On shikimate kinase from Curtobacterium, the binder covers a surface made of two loop regions and the acidic and polar side chains beside them. One loop presents a tyrosine, which the binder, an 82-residue helical miniprotein, surrounds with its third and fourth helices.

Target sequence: MRPLILSGGPAVGKTTCARALAVTQERAAYLDGDDIRQLVVSGAATPWSGPEGQAQHELAARNTAALARNLLADGFTVTASDVVTAEVLPVYRAQLPECFIVHLAIGLDEARARATTRPVYITDEEFELLHRITATPPAVDLVIDVSGMTVEEQVDRIRDAWAGATPGVR

Starting binder sequence: VAALERARNALETAERQGRVDSEEMRRELAKAIAVGKDAVPIEAYLRVLERVMADYRAGDLDEHDMRKHVRQVAVRLLPLVQ

Computed backbone of the complex, before any changes:
């Protein structure tokens, strides 16, 4: 089973969709990139705040990959959410080469509209910054424009792509 | 200074009501207040914190998620008050 990594900016639905896809599997784990970063309880730095934040984001990606390898070795399917930037992508390619990375793309106005009913706990300035940082994804495996989609439609689209990328289902 | 004092009070309230550990951020706010530092962007972070606590009280966030978001706000606020 290829581990699935969902990326995208704020309010795009990457966490919701990654969880939903995991619970449809018989034996599965969901890895939350925010939870992995928060293992650092002293000296934590925000990923978009300079070199230390970037280094901790790359470290978190290595930790996510390490957990995914352990789970896969024990026969679990794995989904994860993370903001996969140009700097983070090589970490996943090196540490989890079989992963399937999907970036969910959306326009800023629609992302903000979604955030009014499903809050994202960041400032307005941070929201725009993170949207801008993630607007042009690196060379991931698939980019899906989720404009106008419900969560259910997003999950269905991702499931179909993930199934098509997973070899040996017979 | 007044915004810094409101931020400290909001964190203290979150600690009492939600059992959140924000001691590092609270200590840094106290230092900034003591030296009279102006922390211009504090208001936006106060609004985020208030939203997290409101959603927690409404039952839209569980205790784990509430603690996660409060800690994330504190981490983002820390370099601005130092």
């Amino acid at each position: 089973m290829r581990p699935l990594i969902l990326s995208g900016g704020p309010a795009v639905g990457k966490t919701t969709c990654a969880r939903a896809l995991a619970v449809t599997q018989e034996r599965a784990a969901y890895l939350d990139g925010d939870d992995i970063r928060q293992l650092v309880v002293s000296g934590a730095a925000t990923p978009w705040s300079g070199p230390e934040g970037q280094a901790q984001h790359e470290l978190a990606a290595r930790n996510t990959a390490a957990l995914a390898r352990n789970l896969l070795a024990d026969g679990f399917t794995v989904t994860a959410s993370d903001v996969v930037t140009a700097e983070v992508l090589p970490v996943y390619r090196a540490q989890l080469p079989e992963c399937f990375i999907v970036h969910l793309a959306i326009g800023l106005d629609e992302a903000r509209a979604r955030a009014t009913t499903r809050p994202v706990y960041i400032t307005d300035e941070e929201f725009e910054l993170l949207h801008r940082i993630t607007a042009t994804p690196p060379a991931v495996d698939l980019v899906i424009d989720v404009s106008g989609m419900t969560v259910e439609e997003q999950v269905d689209r991702i499931r179909d792509a993930w199934a098509g990328a997973t070899p040996g289902v017979r | 200074v007044a915004a810094l004092e409101r931020a400290r009070n909001a964190l203290e309230t979150a600690e009492r009501q939600g059992r959140v550990d924000s001691e590092e951020m609270r200590r840094e706010l106290a230092k900034a207040i003591a030296v009279g530092k102006d922390a211009v962007p504090i208001e936006a972070y106060l609004r985020v914190l208030e939203r997290v606590m409101a959603d927690y009280r409404a039952g839209d966030l569980d205790e784990h998620d509430m603690r996660k978001h409060v800690r994330q706000v504190a981490v983002r606020l820390l370099p601005l008050v130092q």

Every structure here is predicted, and each verdict on binding is computed from those models rather than measured.

At the start, the binder's Val48, Arg51, Val52, Asp55, Leu61 and His69 gather around that tyrosine, target Tyr121. Binder Lys68 pairs with target Asp32 and Asp35, while binder Tyr45 and Arg76 reach target Glu126. Each mutant is built from and compared with the current lead, the best design so far.

With V48F+L61N, the modelled interaction gets much weaker. In the lead, binder Val48 in helix 3 rests against target Tyr121, Ile122 and Thr123, and the binder's loop residue Leu61 also meets Tyr121. The mutant cannot be placed reliably on the target. Phenylalanine may crowd the site and asparagine may remove a nonpolar contact, but their effects cannot be separated.

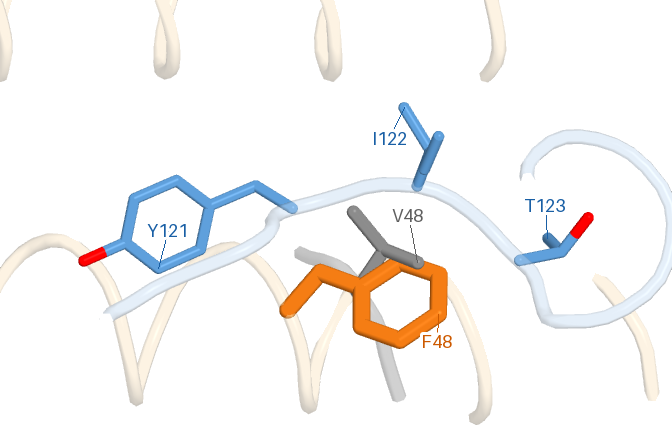
V48F beside target Tyr121, Ile122 and Thr123, with the old side chain gray, the new one orange and target residues blue. Here and below, any dashes link polar atoms that lie close in one sampled model; the text goes by what most predictions agree on, which may be fewer bonds.

Y45E+R71M leaves predicted binding about the same. Binder Glu45 in helix 3 keeps the tyrosine's contact with target Thr123 but loses its packing and hydrogen bond with Glu126. In helix 4, binder Arg71 only grazes the target, as does methionine. The starting design remains the lead.

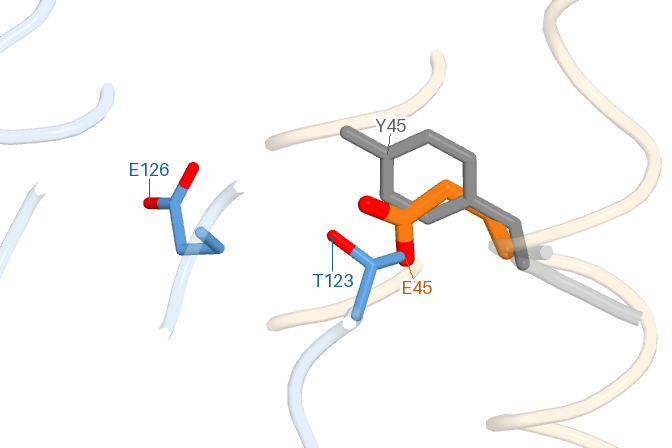
Y45E with target Thr123 and Glu126.

The A44Y mutant is expected to be a far weaker binder. The small Ala44 in binder helix 3 sits against target Thr123, and with tyrosine there the model finds no dependable arrangement of the complex. The likely reason is a lack of room for the ring.

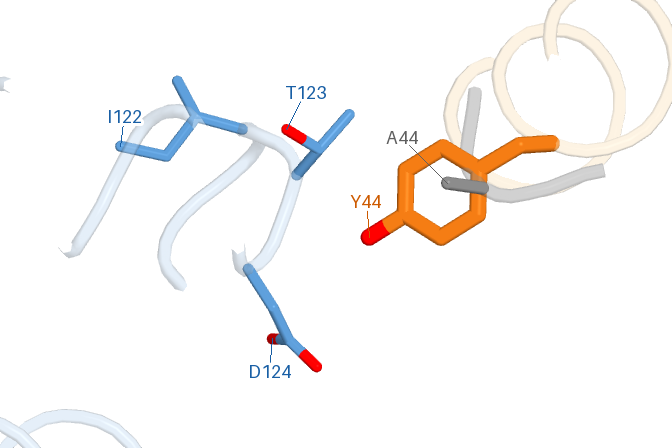
A44Y near target Ile122, Thr123 and Asp124.

R76M makes the modelled interaction stronger. Arg76 in binder helix 4 touches target Thr46, Trp48 and Ile122, hydrogen-bonds to the Tyr121 backbone and forms a salt bridge with Glu126. Methionine retains only the Thr46 contact, so the contacts do not explain the gain. This mutant becomes the current lead.

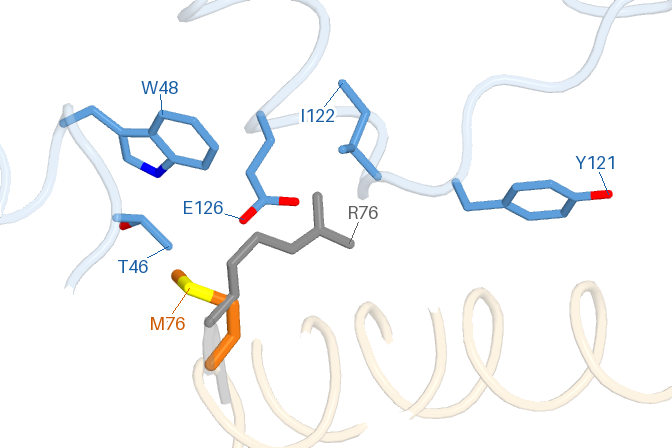
R76M among target Thr46, Trp48, Tyr121, Ile122 and Glu126.

After R51I, predicted binding is much weaker. Binder Arg51 in helix 3 lies along target Pro119 and Tyr121, whereas the mutant yields no trustworthy placement. Arginine offers a long, flexible packing surface as well as a charge, and the shorter, branched isoleucine may be unable to stand in for it.

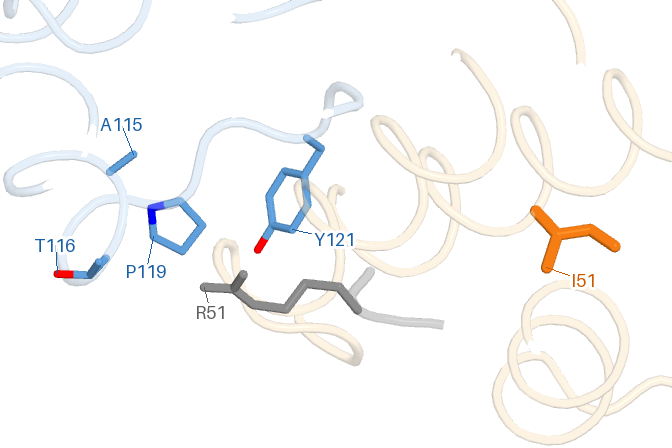
R51I laid onto the earlier design's pose, near target Ala115, Thr116, Pro119 and Tyr121.

V48A gives a far weaker modelled interaction. Where the binder's valine spans target Tyr121, Ile122 and Thr123, alanine just brushes Tyr121. New hydrogen bonds elsewhere, including those from binder Glu15 to the target backbone, do not compensate. The valine's bulk appears necessary to fill this space.

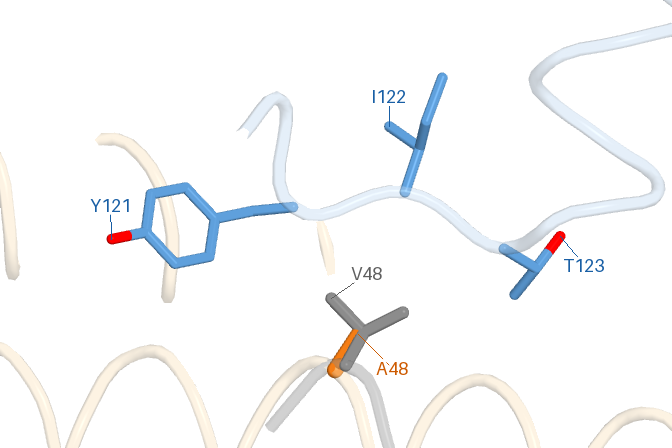
V48A against target Tyr121, Ile122 and Thr123.

E15Q+Y45Q is expected to be a stronger binder. In binder helix 1, Glu15 has no consistent partner, but Gln15 hydrogen-bonds to the backbone of target Ala44. Binder Gln45 preserves the packing with target Thr123 and the hydrogen bond to Glu126. Elsewhere, binder His64 gains a hydrogen bond to target Asp35, and binder Lys68 shifts its salt bridge from Asp35 to Asp34. A neutral amide can both donate and accept hydrogen bonds, which may suit these sites, though neither substitution can be credited alone. Both join Met76 in the current lead.

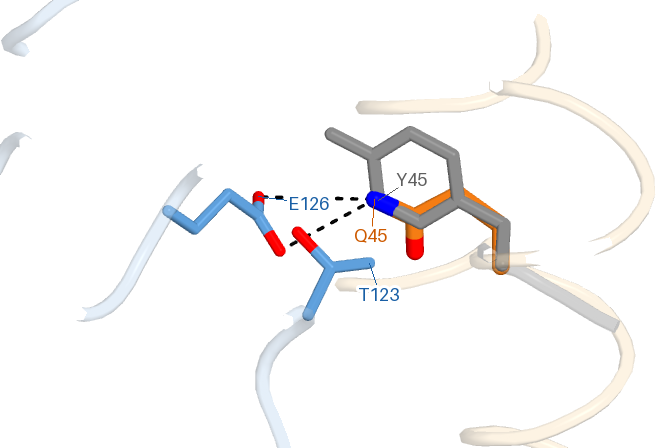
Y45Q with target Thr123 and Glu126.

The modelled interaction gets weaker with V75K+M76R. Binder Val75 in helix 4 covers target Ala44, Ala45 and Thr46, while lysine keeps only Ala44. Binder Met76, which in this lead touches target Thr46, Trp48 and Glu126, gives way to an arginine that bonds to Glu126 and the Tyr121 backbone. Lost packing may outweigh the polar gains, but this pair alone cannot show which substitution is responsible.

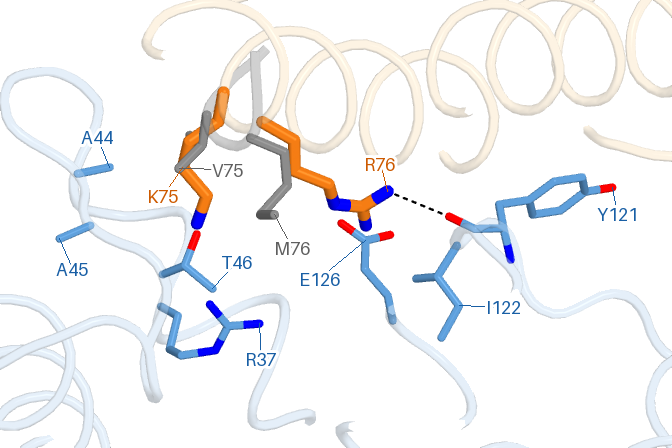
V75K+M76R with target residues including Ala44, Ala45, Thr46, Tyr121 and Glu126.

R16K makes no appreciable difference to predicted binding. Arg16 in binder helix 1 skims target Val41, and lysine skims Val41 and Ser42. Exchanging one positive side chain for another at the rim plausibly disturbs little, and the lead keeps its arginine.

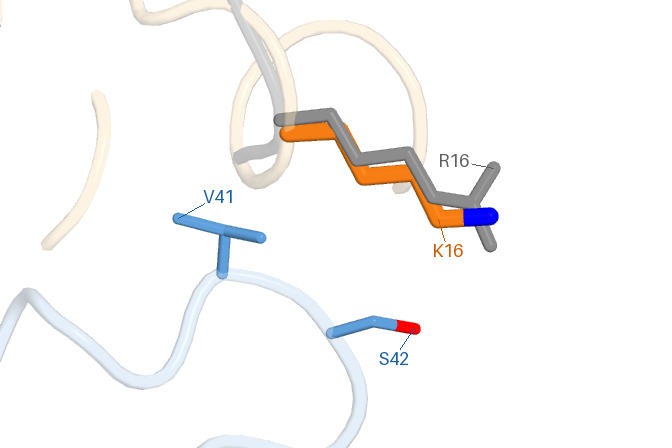
R16K near target Val41 and Ser42.

The L61I+H69Y mutant is expected to bind about as well as the current lead. Binder positions 61, in the loop, and 69, in helix 4, both lean on target Tyr121 before and after. One stays aliphatic and the other stays a flat ring, which probably preserves the fit. Neither substitution is carried forward.

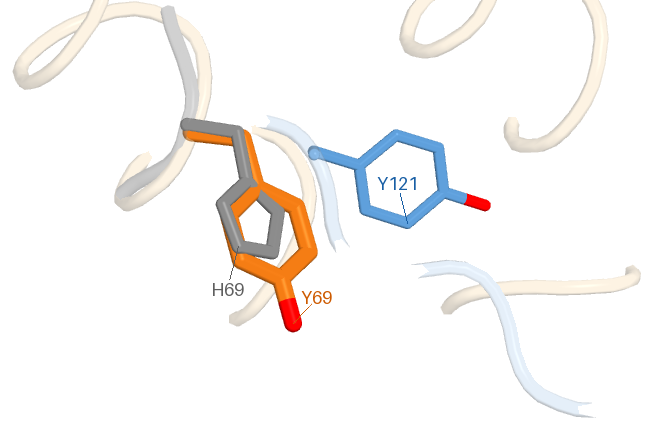
H69Y beside target Tyr121.

With L61W, the design is expected to be a much weaker binder. The binder's tryptophan still contacts target Tyr121, as leucine does, and even adds a hydrogen bond to it. Meanwhile binder Lys68 moves its salt bridge from target Asp34 to Asp35. The contacts do not readily account for so large a loss, although the bulky ring may strain the fit.

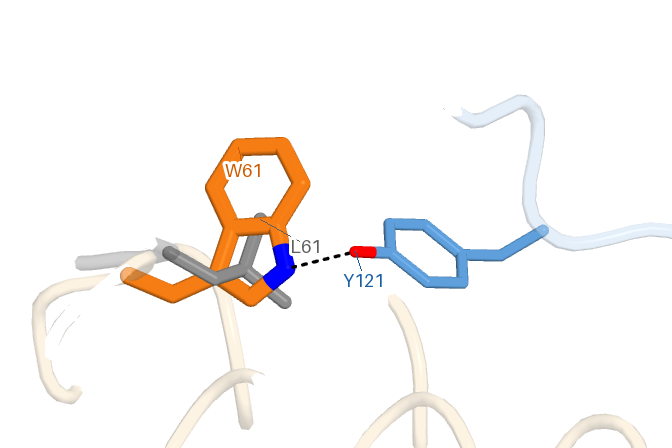
L61W beside target Tyr121.

M53Q leaves the modelled interaction essentially unchanged. Although position 53 lies in binder helix 3, neither methionine nor glutamine makes a lasting contact with the target, which probably explains the indifference. Met53 stays.

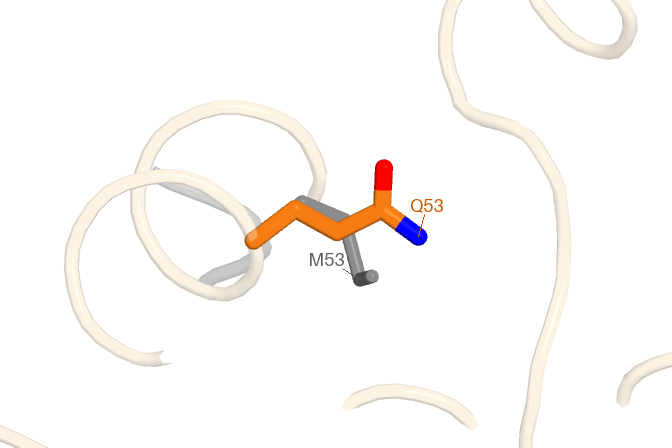
M53Q, with no target residue close enough to be drawn.

For L61M+K68H, predicted binding holds level. Binder Met61 takes over leucine's contact with target Tyr121. In helix 4, binder His68 gives up lysine's salt bridge to target Asp34 but still lies against that residue, and adds side-chain hydrogen bonds to Asp35 and Gln38. These may offset the lost charge pairing. The lead is unchanged.

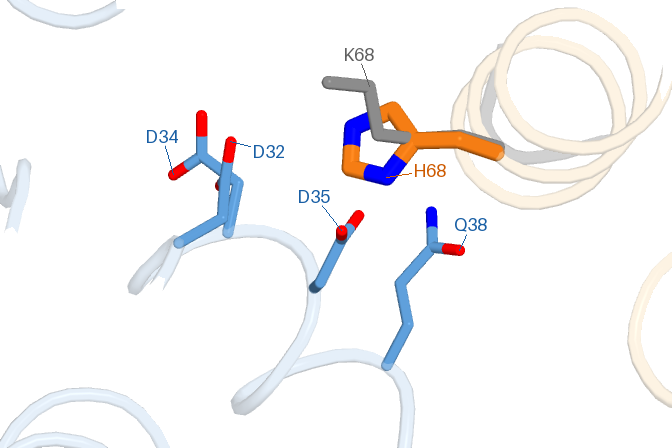
K68H among target Asp32, Asp34, Asp35 and Gln38.

L61M alone is expected to bind much like the current lead, and is not kept. Methionine, nonpolar and close to leucine in size, maintains the contact with target Tyr121. Comparison with the previous mutant suggests that K68H is also roughly neutral, with no large opposing effects hidden in that pair.

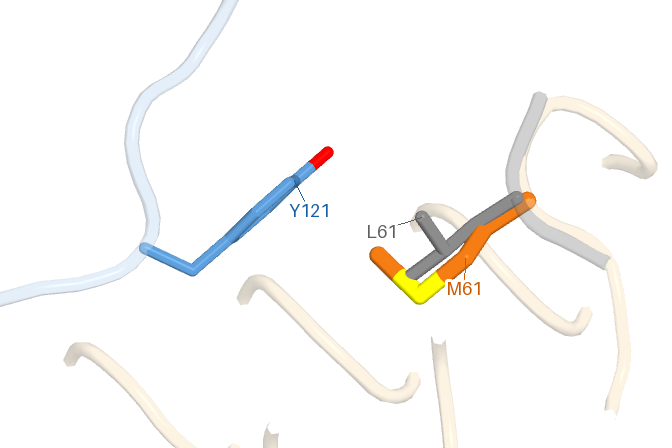
L61M beside target Tyr121.

Q45Y+M76H weakens the modelled interaction. Binder Tyr45 touches target Thr123 but lacks glutamine's hydrogen bond to Glu126. Binder His76 bonds to Glu126 instead and keeps target Thr46, but loses methionine's packing against Trp48. The hydrogen bond from binder His64 to target Asp35 also disappears. Either substitution, or both, could be responsible.

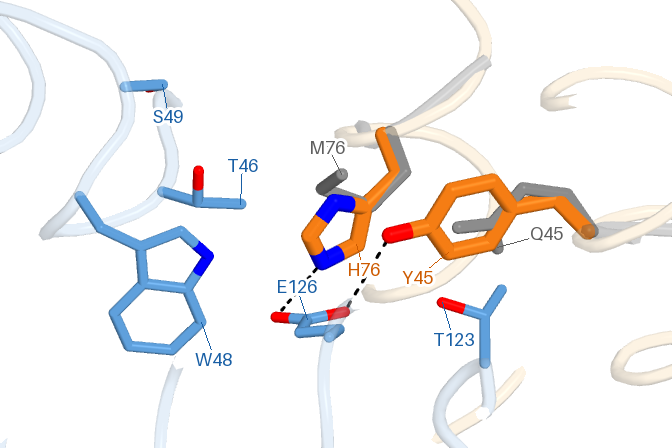
Q45Y+M76H with target Thr46, Trp48, Ser49, Thr123 and Glu126.

With M76R on its own, the modelled interaction gets stronger. Binder Arg76 gives up target Thr46 but stays against Trp48, and adds a hydrogen bond to the Tyr121 backbone and a salt bridge with Glu126. Binder Gln15 gains a bond to the target Val41 backbone, and binder Gln72 bonds to target Asp34 as Lys68 loses its salt bridge there. The substitution is kept.

This result points to V75K as the liability in V75K+M76R, perhaps because a long, charged side chain suits the target's small nonpolar patch poorly. It also shows why a position is worth revisiting: methionine is favored at 76 when the binder has Glu15 and Tyr45, and arginine once both are glutamine. Arginine makes the same polar contacts in the starting design, so those alone cannot explain the reversal. One possibility is that binder positions 45 and 76 influence each other through their shared partner, target Glu126.

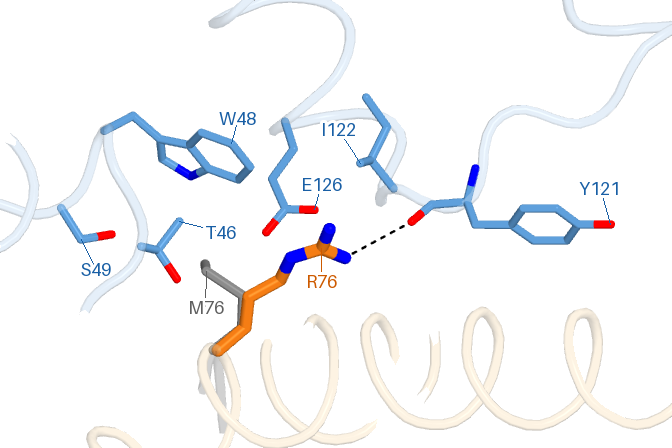
M76R among target Thr46, Trp48, Ser49, Tyr121, Ile122 and Glu126.

This last mutant is the best design of the series. With arginine back at position 76, it differs from the start only by E15Q+Y45Q, and it is expected to be a far stronger binder than the starting design.

Final binder sequence: VAALERARNALETAQRQGRVDSEEMRRELAKAIAVGKDAVPIEAQLRVLERVMADYRAGDLDEHDMRKHVRQVAVRLLPLVQ

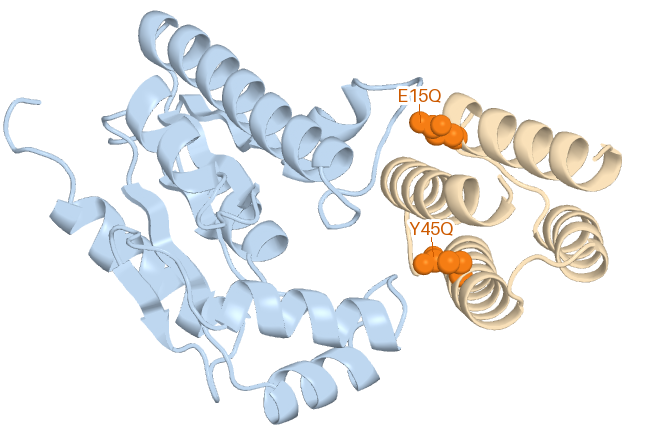
The whole final complex, with the target pale blue, the binder pale orange and the side chains that differ from the start as orange spheres.

The predictions favor a binder that fits closely around target Tyr121 and the loop running to Thr123. That means a small alanine at binder position 44, valines at 48 and 52, a long arginine at 51 and an aspartate at 55 to hydrogen-bond with the tyrosine. Position 61 suits a medium-sized nonpolar side chain: leucine, methionine, or isoleucine when paired with tyrosine in place of His69.

Around this core, the models prefer glutamines together at binder positions 15 and 45, reaching the target's loop backbone and Glu126 respectively. In that setting they favor arginine at 76, with valine at 75 over target Ala44 and Ala45. The target's Asp32, Asp34 and Asp35 are met by positive or hydrogen-bonding side chains at binder positions 64, 68 and 72, while positions 16 and 53 tolerate the substitutions tried.

The changes to avoid, by these predictions, are large aromatic rings at binder positions 44 and 61, shrinking Val48, the V48F+L61N and Q45Y+M76H pairs, isoleucine at 51 and lysine at 75. All the largest predicted losses come from altering side chains that meet the target's Tyr121 loop, so that fit is the first thing to preserve.